User: The target is threonyl-tRNA synthetase (COG0441) from Hyphomicrobiales.

Target sequence: MLTGPLCRAGRALVEISRDNLAKLSKVDASVIEDFERKIDKPSAETINQLQSALEDLGAVFIPEDERGVGVRLKFTASEAKRIAILEGEGGIIAQDDVT

Starting minibinder: HHDHDDNGDHNPLTPEERENLLRQGNIVFAVGREELYEARNLEEYEQAAEFAQGTVDIFGDIARISGDPIFARMPAERSAELERVLAAERARLQ

Co-folded model of the target and the binder:
Amino acid sequence: MLTGPLCRAGRALVEISRDNLAKLSKVDASVIEDFERKIDKPSAETINQLQSALEDLGAVFIPEDERGVGVRLKFTASEAKRIAILEGEGGIIAQDDVT
Amino acid sequence: HHDHDDNGDHNPLTPEERENLLRQGNIVFAVGREELYEARNLEEYEQAAEFAQGTVDIFGDIARISGDPIFARMPAERSAELERVLAAERARLQ
Repeated sequence: MLTGPLCRAGRALVEISRDNLAKLSKVDASVIEDFERKIDKPSAETINQLQSALEDLGAVFIPEDERGVGVRLKFTASEAKRIAILEGEGGIIAQDDVT
Repeated sequence: HHDHDDNGDHNPLTPEERENLLRQGNIVFAVGREELYEARNLEEYEQAAEFAQGTVDIFGDIARISGDPIFARMPAERSAELERVLAAERARLQ
């Protein structure tokens, strides 16, 4: 089940604000903030809305019985292109041997 | 300077996939570290610790698969940082 830390990490990975997650998930931003700050745990239904919105944006929540608890982005064709852009910015990480 | 093939010798990941996973691991580790700093009690501490430990495991897998020496050092550095933060924050909450 999504936790406050996982929600915070998932938001960071997909690069959206709490306000934008609120719009996408139909959950008030104050509810998201209280959840992430561990002030109040919302209903399972609300947690599922948040998780679904993050998954729609490409977050993949890793089940505890696989490699512990975590979150990552799914590899897609667009993410492969994003990786290639970063190589241009940070140098040739997977370069051929020709300068 | 690549005596090995472009696919990496024991690594099914492309260099692009490897770099993306490392970036993601760094992001989630930083969140876990912040959660440890912000923990107000042992329950919050344990939740943050479990999360941060999971990200260290991811770094270890990436380093093992990639074979790149720069990535081999990152899991050890993150693990050492995590151990220091865990000890300090546990002491703060006691």

All structures and effects on binding discussed here are computed, not measured.

Which direction does binding move with the binder swap E50->A?

Reply: Sharply upward, in the prediction. In the binder's second helix, E50 sits close to the target's E64, while alanine only grazes target G68 and V69. Removing the repulsion between like charges probably explains the gain. Binder E17, V28 and I58 also pick up contacts with target S78, V71 and I62, respectively. This mutant becomes the current lead.

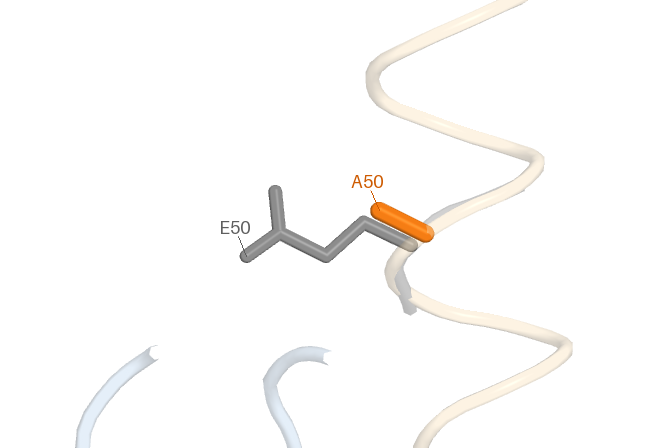
E50->A, with the old binder overlaid on the new pose, the old side chain gray and the new one orange; target residues, blue in close-ups, are too distant to appear here. Each close-up shows one of several predicted models, with close polar atoms joined by dashes; a bond that most other predictions lack is treated as absent in the text.

User: Would you expect L21->I with R23->S to help the current lead engage the target?

Reply: No, the pair should hinder engagement severely. In the first helix, binder L21 rests against target E79, whereas isoleucine only brushes target F75. Serine gives up the salt bridge from binder R23 to target E15, and the second helix loses some packing too. The effects of the two swaps cannot be separated here.

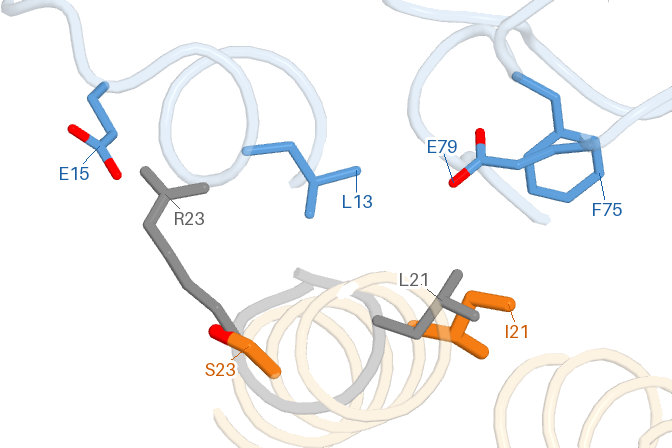
L21->I and R23->S with target L13, E15, F75 and E79.

User: Is the mutant with N11->Y and Q53->D a gain, a loss or neutral for binding?

Reply: A large predicted loss. Binder N11, in a loop, skims target R82, and tyrosine lies against both R82 and I85. Position 53, in the second helix, hardly reaches target R67 either way. Binder V28 and I58 lose contact with target V71 and G70, but no contact clearly explains so large a drop.

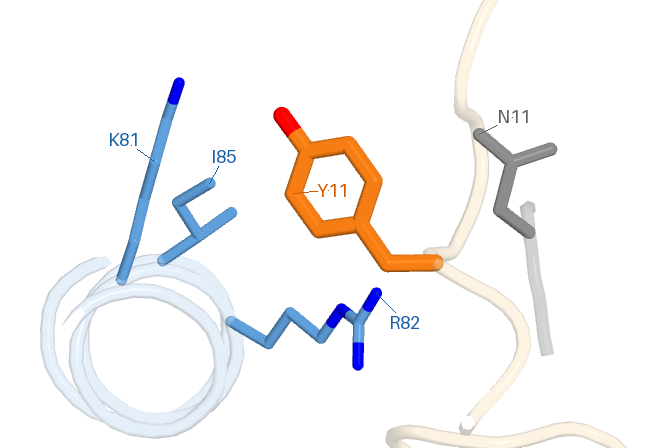
N11->Y with target K81, R82 and I85.

User: Weaker or stronger: the binder with I27->T and E44->L?

Reply: Weaker, as modelled. Threonine keeps the first-helix contact with target A12 and L13, though a smaller, polar side chain may suit that hydrophobic patch less well. In the second helix, leucine largely loses the contact that E44 makes with the positively charged target K38. Either swap could be responsible.

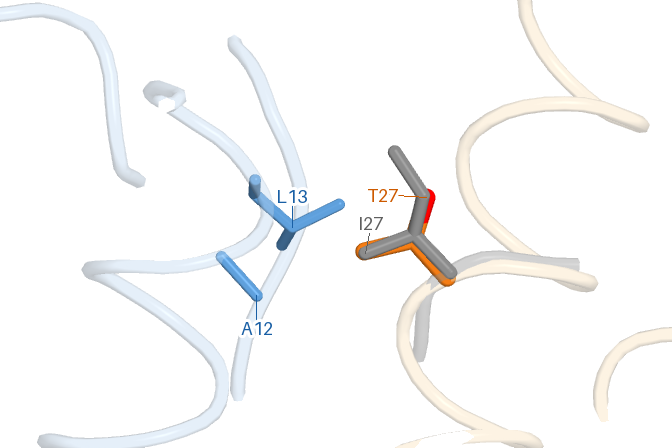
I27->T with target A12 and L13.

User: Which way does binding move with N20->W?

Reply: Steeply downward, by prediction. Binder N20, in the first helix, hydrogen-bonds to target E79. With tryptophan, the binder cannot be placed reliably, so its new contacts are unknown. The site may need a small polar side chain and lack room for a bulky ring.

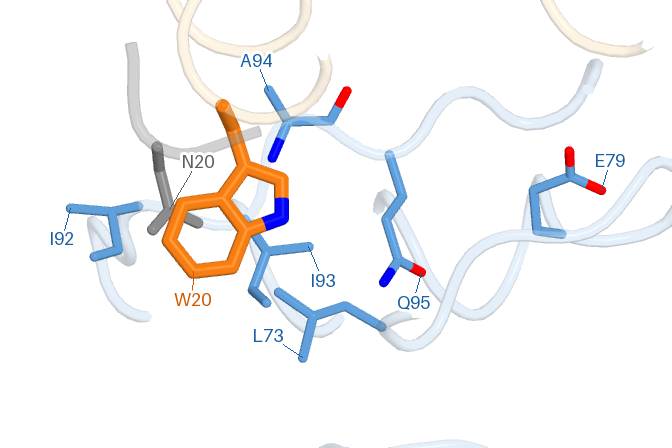
N20->W with target residues including L73, E79 and I92.

User: Should T14->Q with D61->W help the binder engage?

Reply: No, engagement is predicted to suffer. Glutamine in the loop settles against target R82, which threonine only grazes. Binder D61, in the second helix, has no stable partner in the current lead, while tryptophan meets target R67 and I83 and hydrogen-bonds to E87. However, binder I58 and I62 lose packing, and binder E17 approaches the like-charged target E79. Those costs may outweigh the additions.

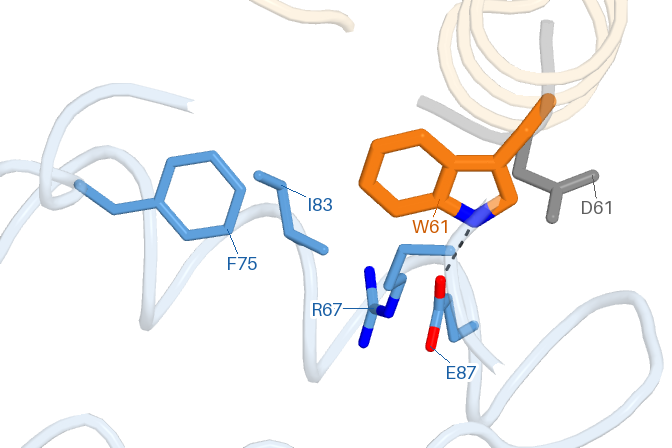
D61->W with target R67, F75, I83 and E87.

User: Label the E34->N mutant as gain, loss or neutral.

Reply: Loss, and the computed drop is large. Binder E34, in the first helix, makes only marginal contact with target R8, yet the asparagine mutant has no dependable bound structure. A negative charge near that arginine may matter even without close contact.

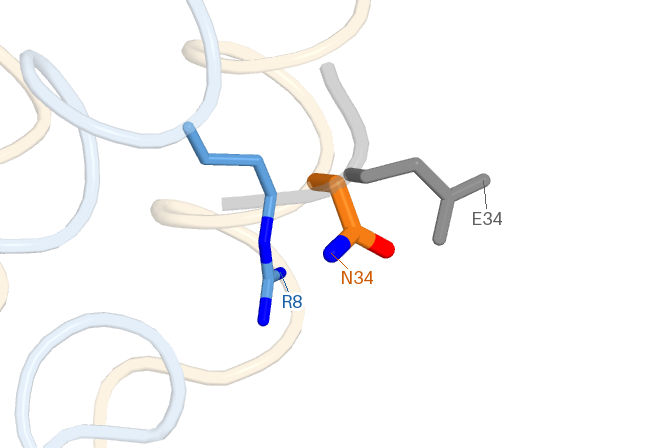
E34->N with target R8.

User: Is binding weaker or stronger with N11->L and R23->S?

Reply: Neither; predicted binding is about the same. Leucine lies more fully against target R82 than asparagine does, and its backbone forms a hydrogen bond to that residue. Serine again drops the salt bridge to target E15. The effects may be small or may cancel, and the current lead stays. This makes L21->I the likelier cause of the earlier loss with R23->S.

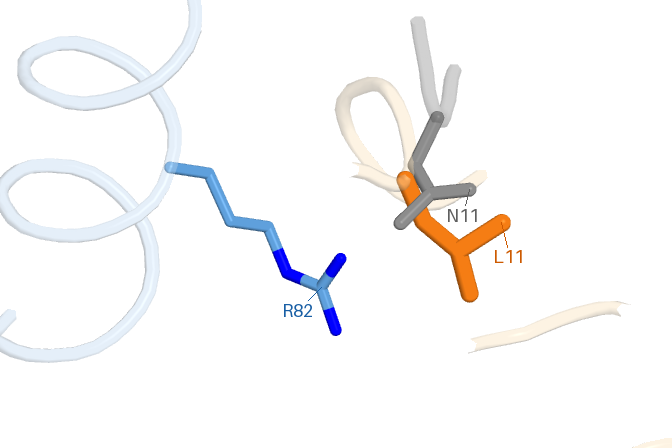
N11->L with target R82.

User: Where does binding go with E34->D and D57->N?

Reply: Upward, in the model. Aspartate keeps the charge at binder position 34 and turns a glancing contact with target R8 into a salt bridge. In the second helix, N57 rests against target R67 and hydrogen-bonds to its backbone, where D57 scarcely reaches it. Asparagine's amide can donate a hydrogen bond, which a carboxylate cannot. Either swap may contribute, and both enter the current lead.

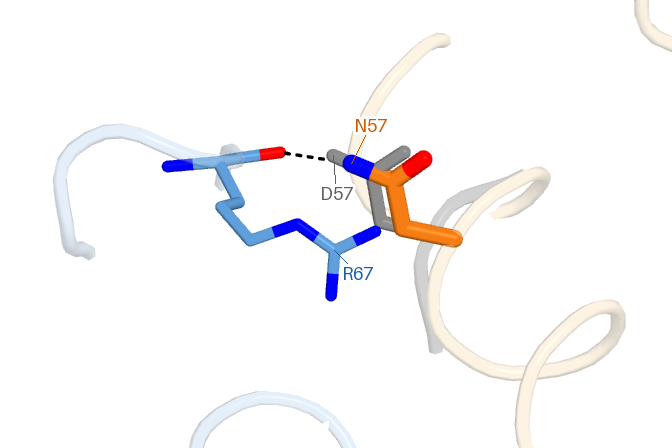
D57->N with target R67.

User: Would you expect L21->V with I62->E to aid engagement?

Reply: No, they should hinder it greatly. Binder L21 contacts target F75 and E79, and binder I62, in the second helix, also leans on F75. Valine only skims that ring, glutamate finds no lasting partner, and the binder shifts position. Shrinking one hydrophobic side chain and charging the other plausibly undoes the packing around target F75.

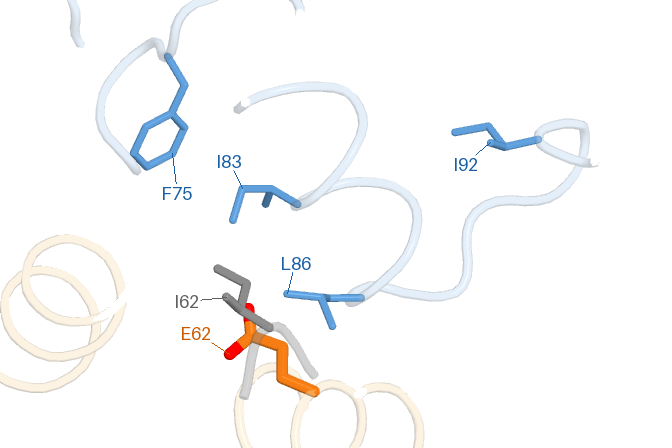
Binder I62->E with target F75, I83, L86 and I92.

User: Gain, loss or neutral: Q53->S?

Reply: Neutral, as predicted. Both glutamine and serine only brush target R67, so there seems little to lose. Binder V28 slips away from target V71 at no evident cost. The current lead is unchanged.

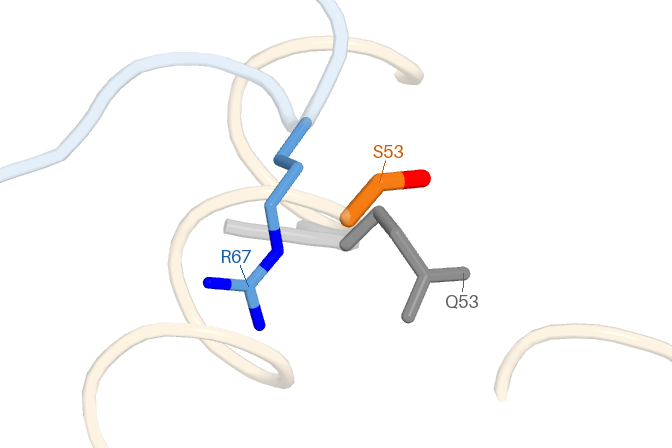
Q53->S with target R67.

User: Weaker or stronger with N11->I and F51->L?

Reply: Stronger, according to the prediction. Isoleucine lightly touches target R82, where binder N11 has no steady contact in the current lead. In the second helix, F51 lies against target L6, A9 and V69 through V71, while the smaller leucine sits against target P5. Leucine may fit more easily, but the contacts do not explain the gain or show which swap provides it. Both join the current lead.

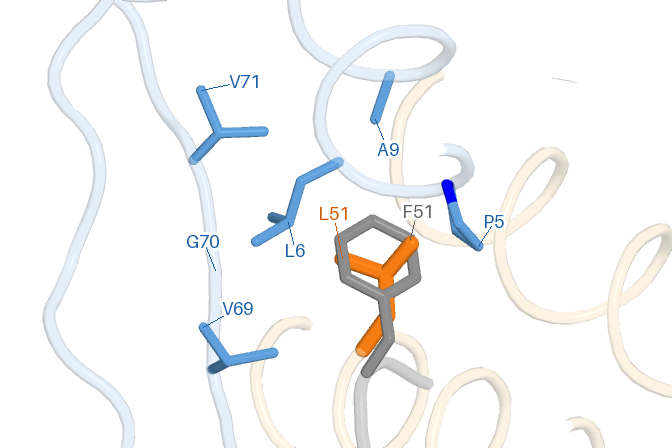
F51->L with target P5, L6, A9, V69, G70 and V71.

User: Which direction does E35->Q take binding?

Reply: Downward, as computed. Binder E35, in the first helix, forms salt bridges with target R8 and K38. The similarly sized glutamine keeps the packing against target P5 and R8 but loses those bridges, and binder D34 loses its bridge to R8 too. That suggests the charge itself matters.

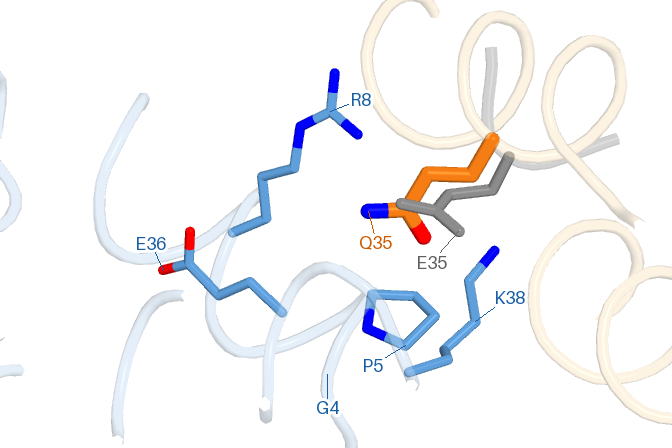
E35->Q with target G4, P5, R8, E36 and K38.

User: Would D34->Q with D61->I help the binder engage the target?

Reply: No, engagement is expected to fall sharply. In the current lead, D34 forms a salt bridge with target R8, and D61 now forms one with target R67. Glutamine merely grazes R8, and isoleucine keeps only the packing against target I92. Losing the charge pairs is a likely cause, though neither swap is isolated.

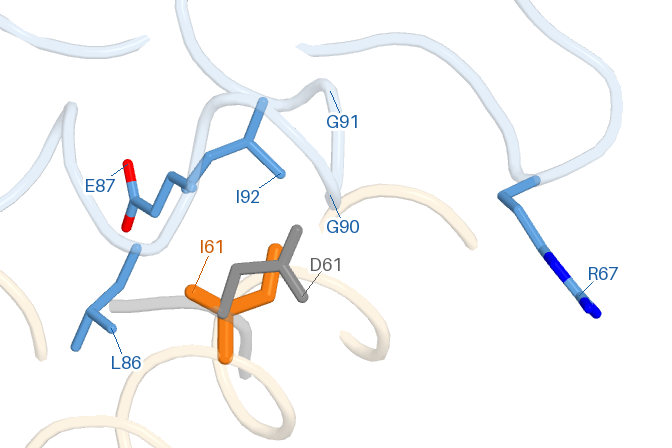
D61->I with target residues including R67, L86 and I92.

User: How would you label R40->Y with N57->E: gain, loss or neutral?

Reply: A heavy loss in predicted binding. Binder R40, in the loop between the helices, hydrogen-bonds to the backbone of target K38, while tyrosine holds no stable contact. Glutamate at binder position 57 trades the hydrogen bond to the backbone of target R67 for a salt bridge with its side chain. The bonds to the backbone may position the binder in a way that added charge pairing cannot replace.

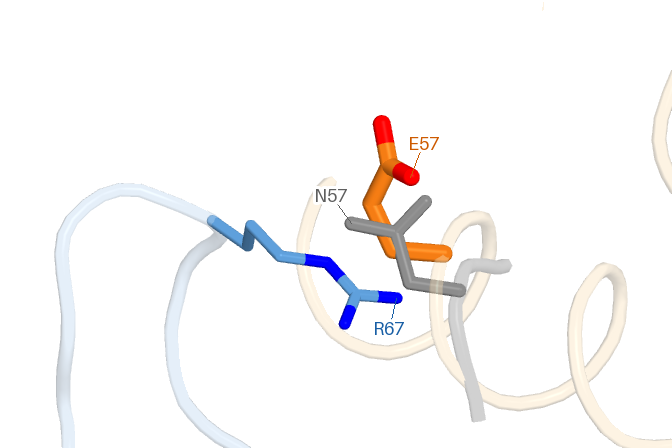
N57->E with target R67.

User: Weaker or stronger: the mutant with E44->D and D61->N?

Reply: Weaker, the prediction says. Aspartate preserves the contact with target K38. Asparagine loses the salt bridge to target R67 and the packing against I92, and just skims target G90 and G91. That points tentatively to binder position 61, although contacts also come and go elsewhere.

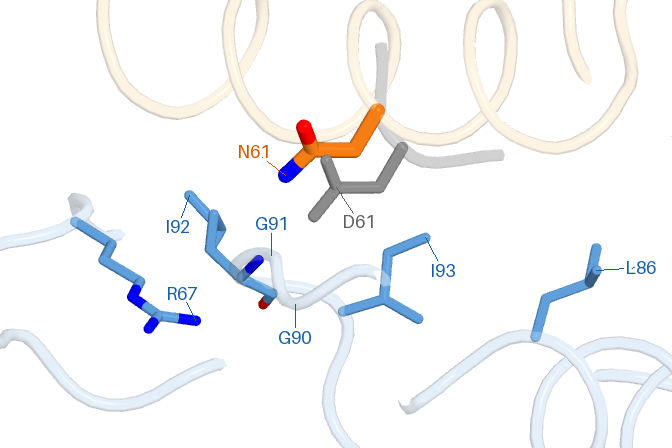
D61->N with target residues including R67, G90, G91 and I92.

User: Which way does binding shift with E44->V and Q53->Y?

Reply: Far downward, as modelled. Locally little changes: valine still meets target K38, and tyrosine, like glutamine, hardly reaches target R67. Elsewhere, binder D34 and R40 lose their bonds to target R8 and K38. Removing an acid may unsettle the fit to this basic patch, but the tyrosine could also contribute.

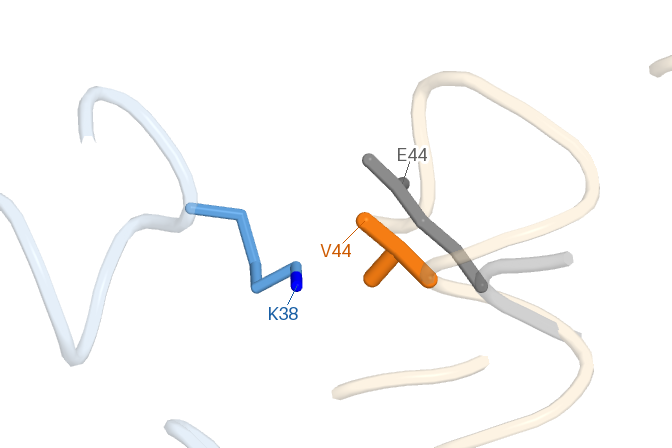
E44->V with target K38.

User: Would you expect R23->N to improve engagement?

Reply: No, predicted engagement seems unaffected. Asparagine loses the salt bridge to target E15 and finds no replacement, so that bridge appears dispensable. Binder L21 also parts from target E79 without apparent harm. The swap is not carried forward.

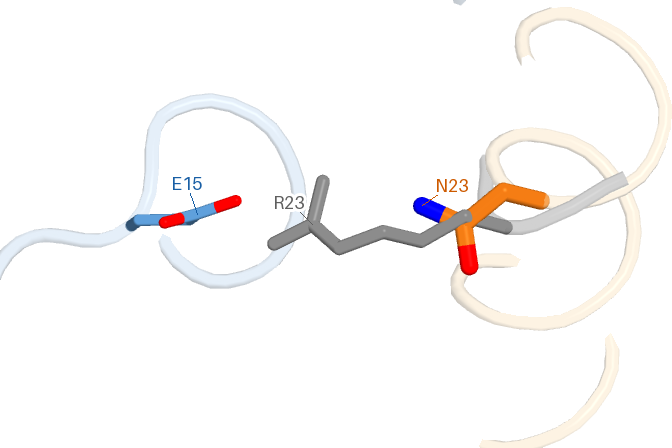
R23->N with target E15.

User: Which design ranks best overall?

Reply: The current lead, carrying N11->I, E34->D, E50->A, F51->L and D57->N. It is predicted to bind far better than the starting design, and its interface is modelled with confidence.

Its sequence: HHDHDDNGDHIPLTPEERENLLRQGNIVFAVGRDELYEARNLEEYEQAAALAQGTVNIFGDIARISGDPIFARMPAERSAELERVLAAERARLQ

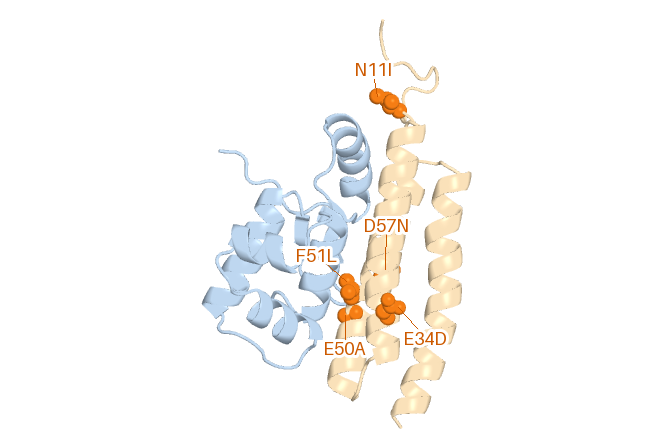
The whole final complex, with the target pale blue, the binder pale orange and side chains that differ from the start as orange spheres.

User: What does this target want from a binder?

Reply: The predictions favor a hydrophobic center with well-placed polar groups around it. On the binder's first helix, I27, V28 and V31 cover the target patch around A9, A12 and L13, and Q24 hydrogen-bonds to the backbone of target L73. On the second, L51 meets target P5, I58 meets target I62, G70 and I92, and binder I62 meets target F75. Leucine looks preferable at binder position 21, though the evidence comes from paired swaps.

Around that center, they favor acids at binder positions 34 and 35 facing target R8, and probably at 44 and 61 facing target K38 and R67. Binder R40 and N57 supply hydrogen bonds to the target's backbone, and position 50 does well with a small, uncharged side chain. Binder position 23 tolerates asparagine, and 53 tolerates serine.

The predictions argue against glutamate at binder position 50 beside target E64, tryptophan at 20, and neutralizing 34 or 35. Extra contacts alone are a poor guide, since several mutants add them and still fall in predicted binding.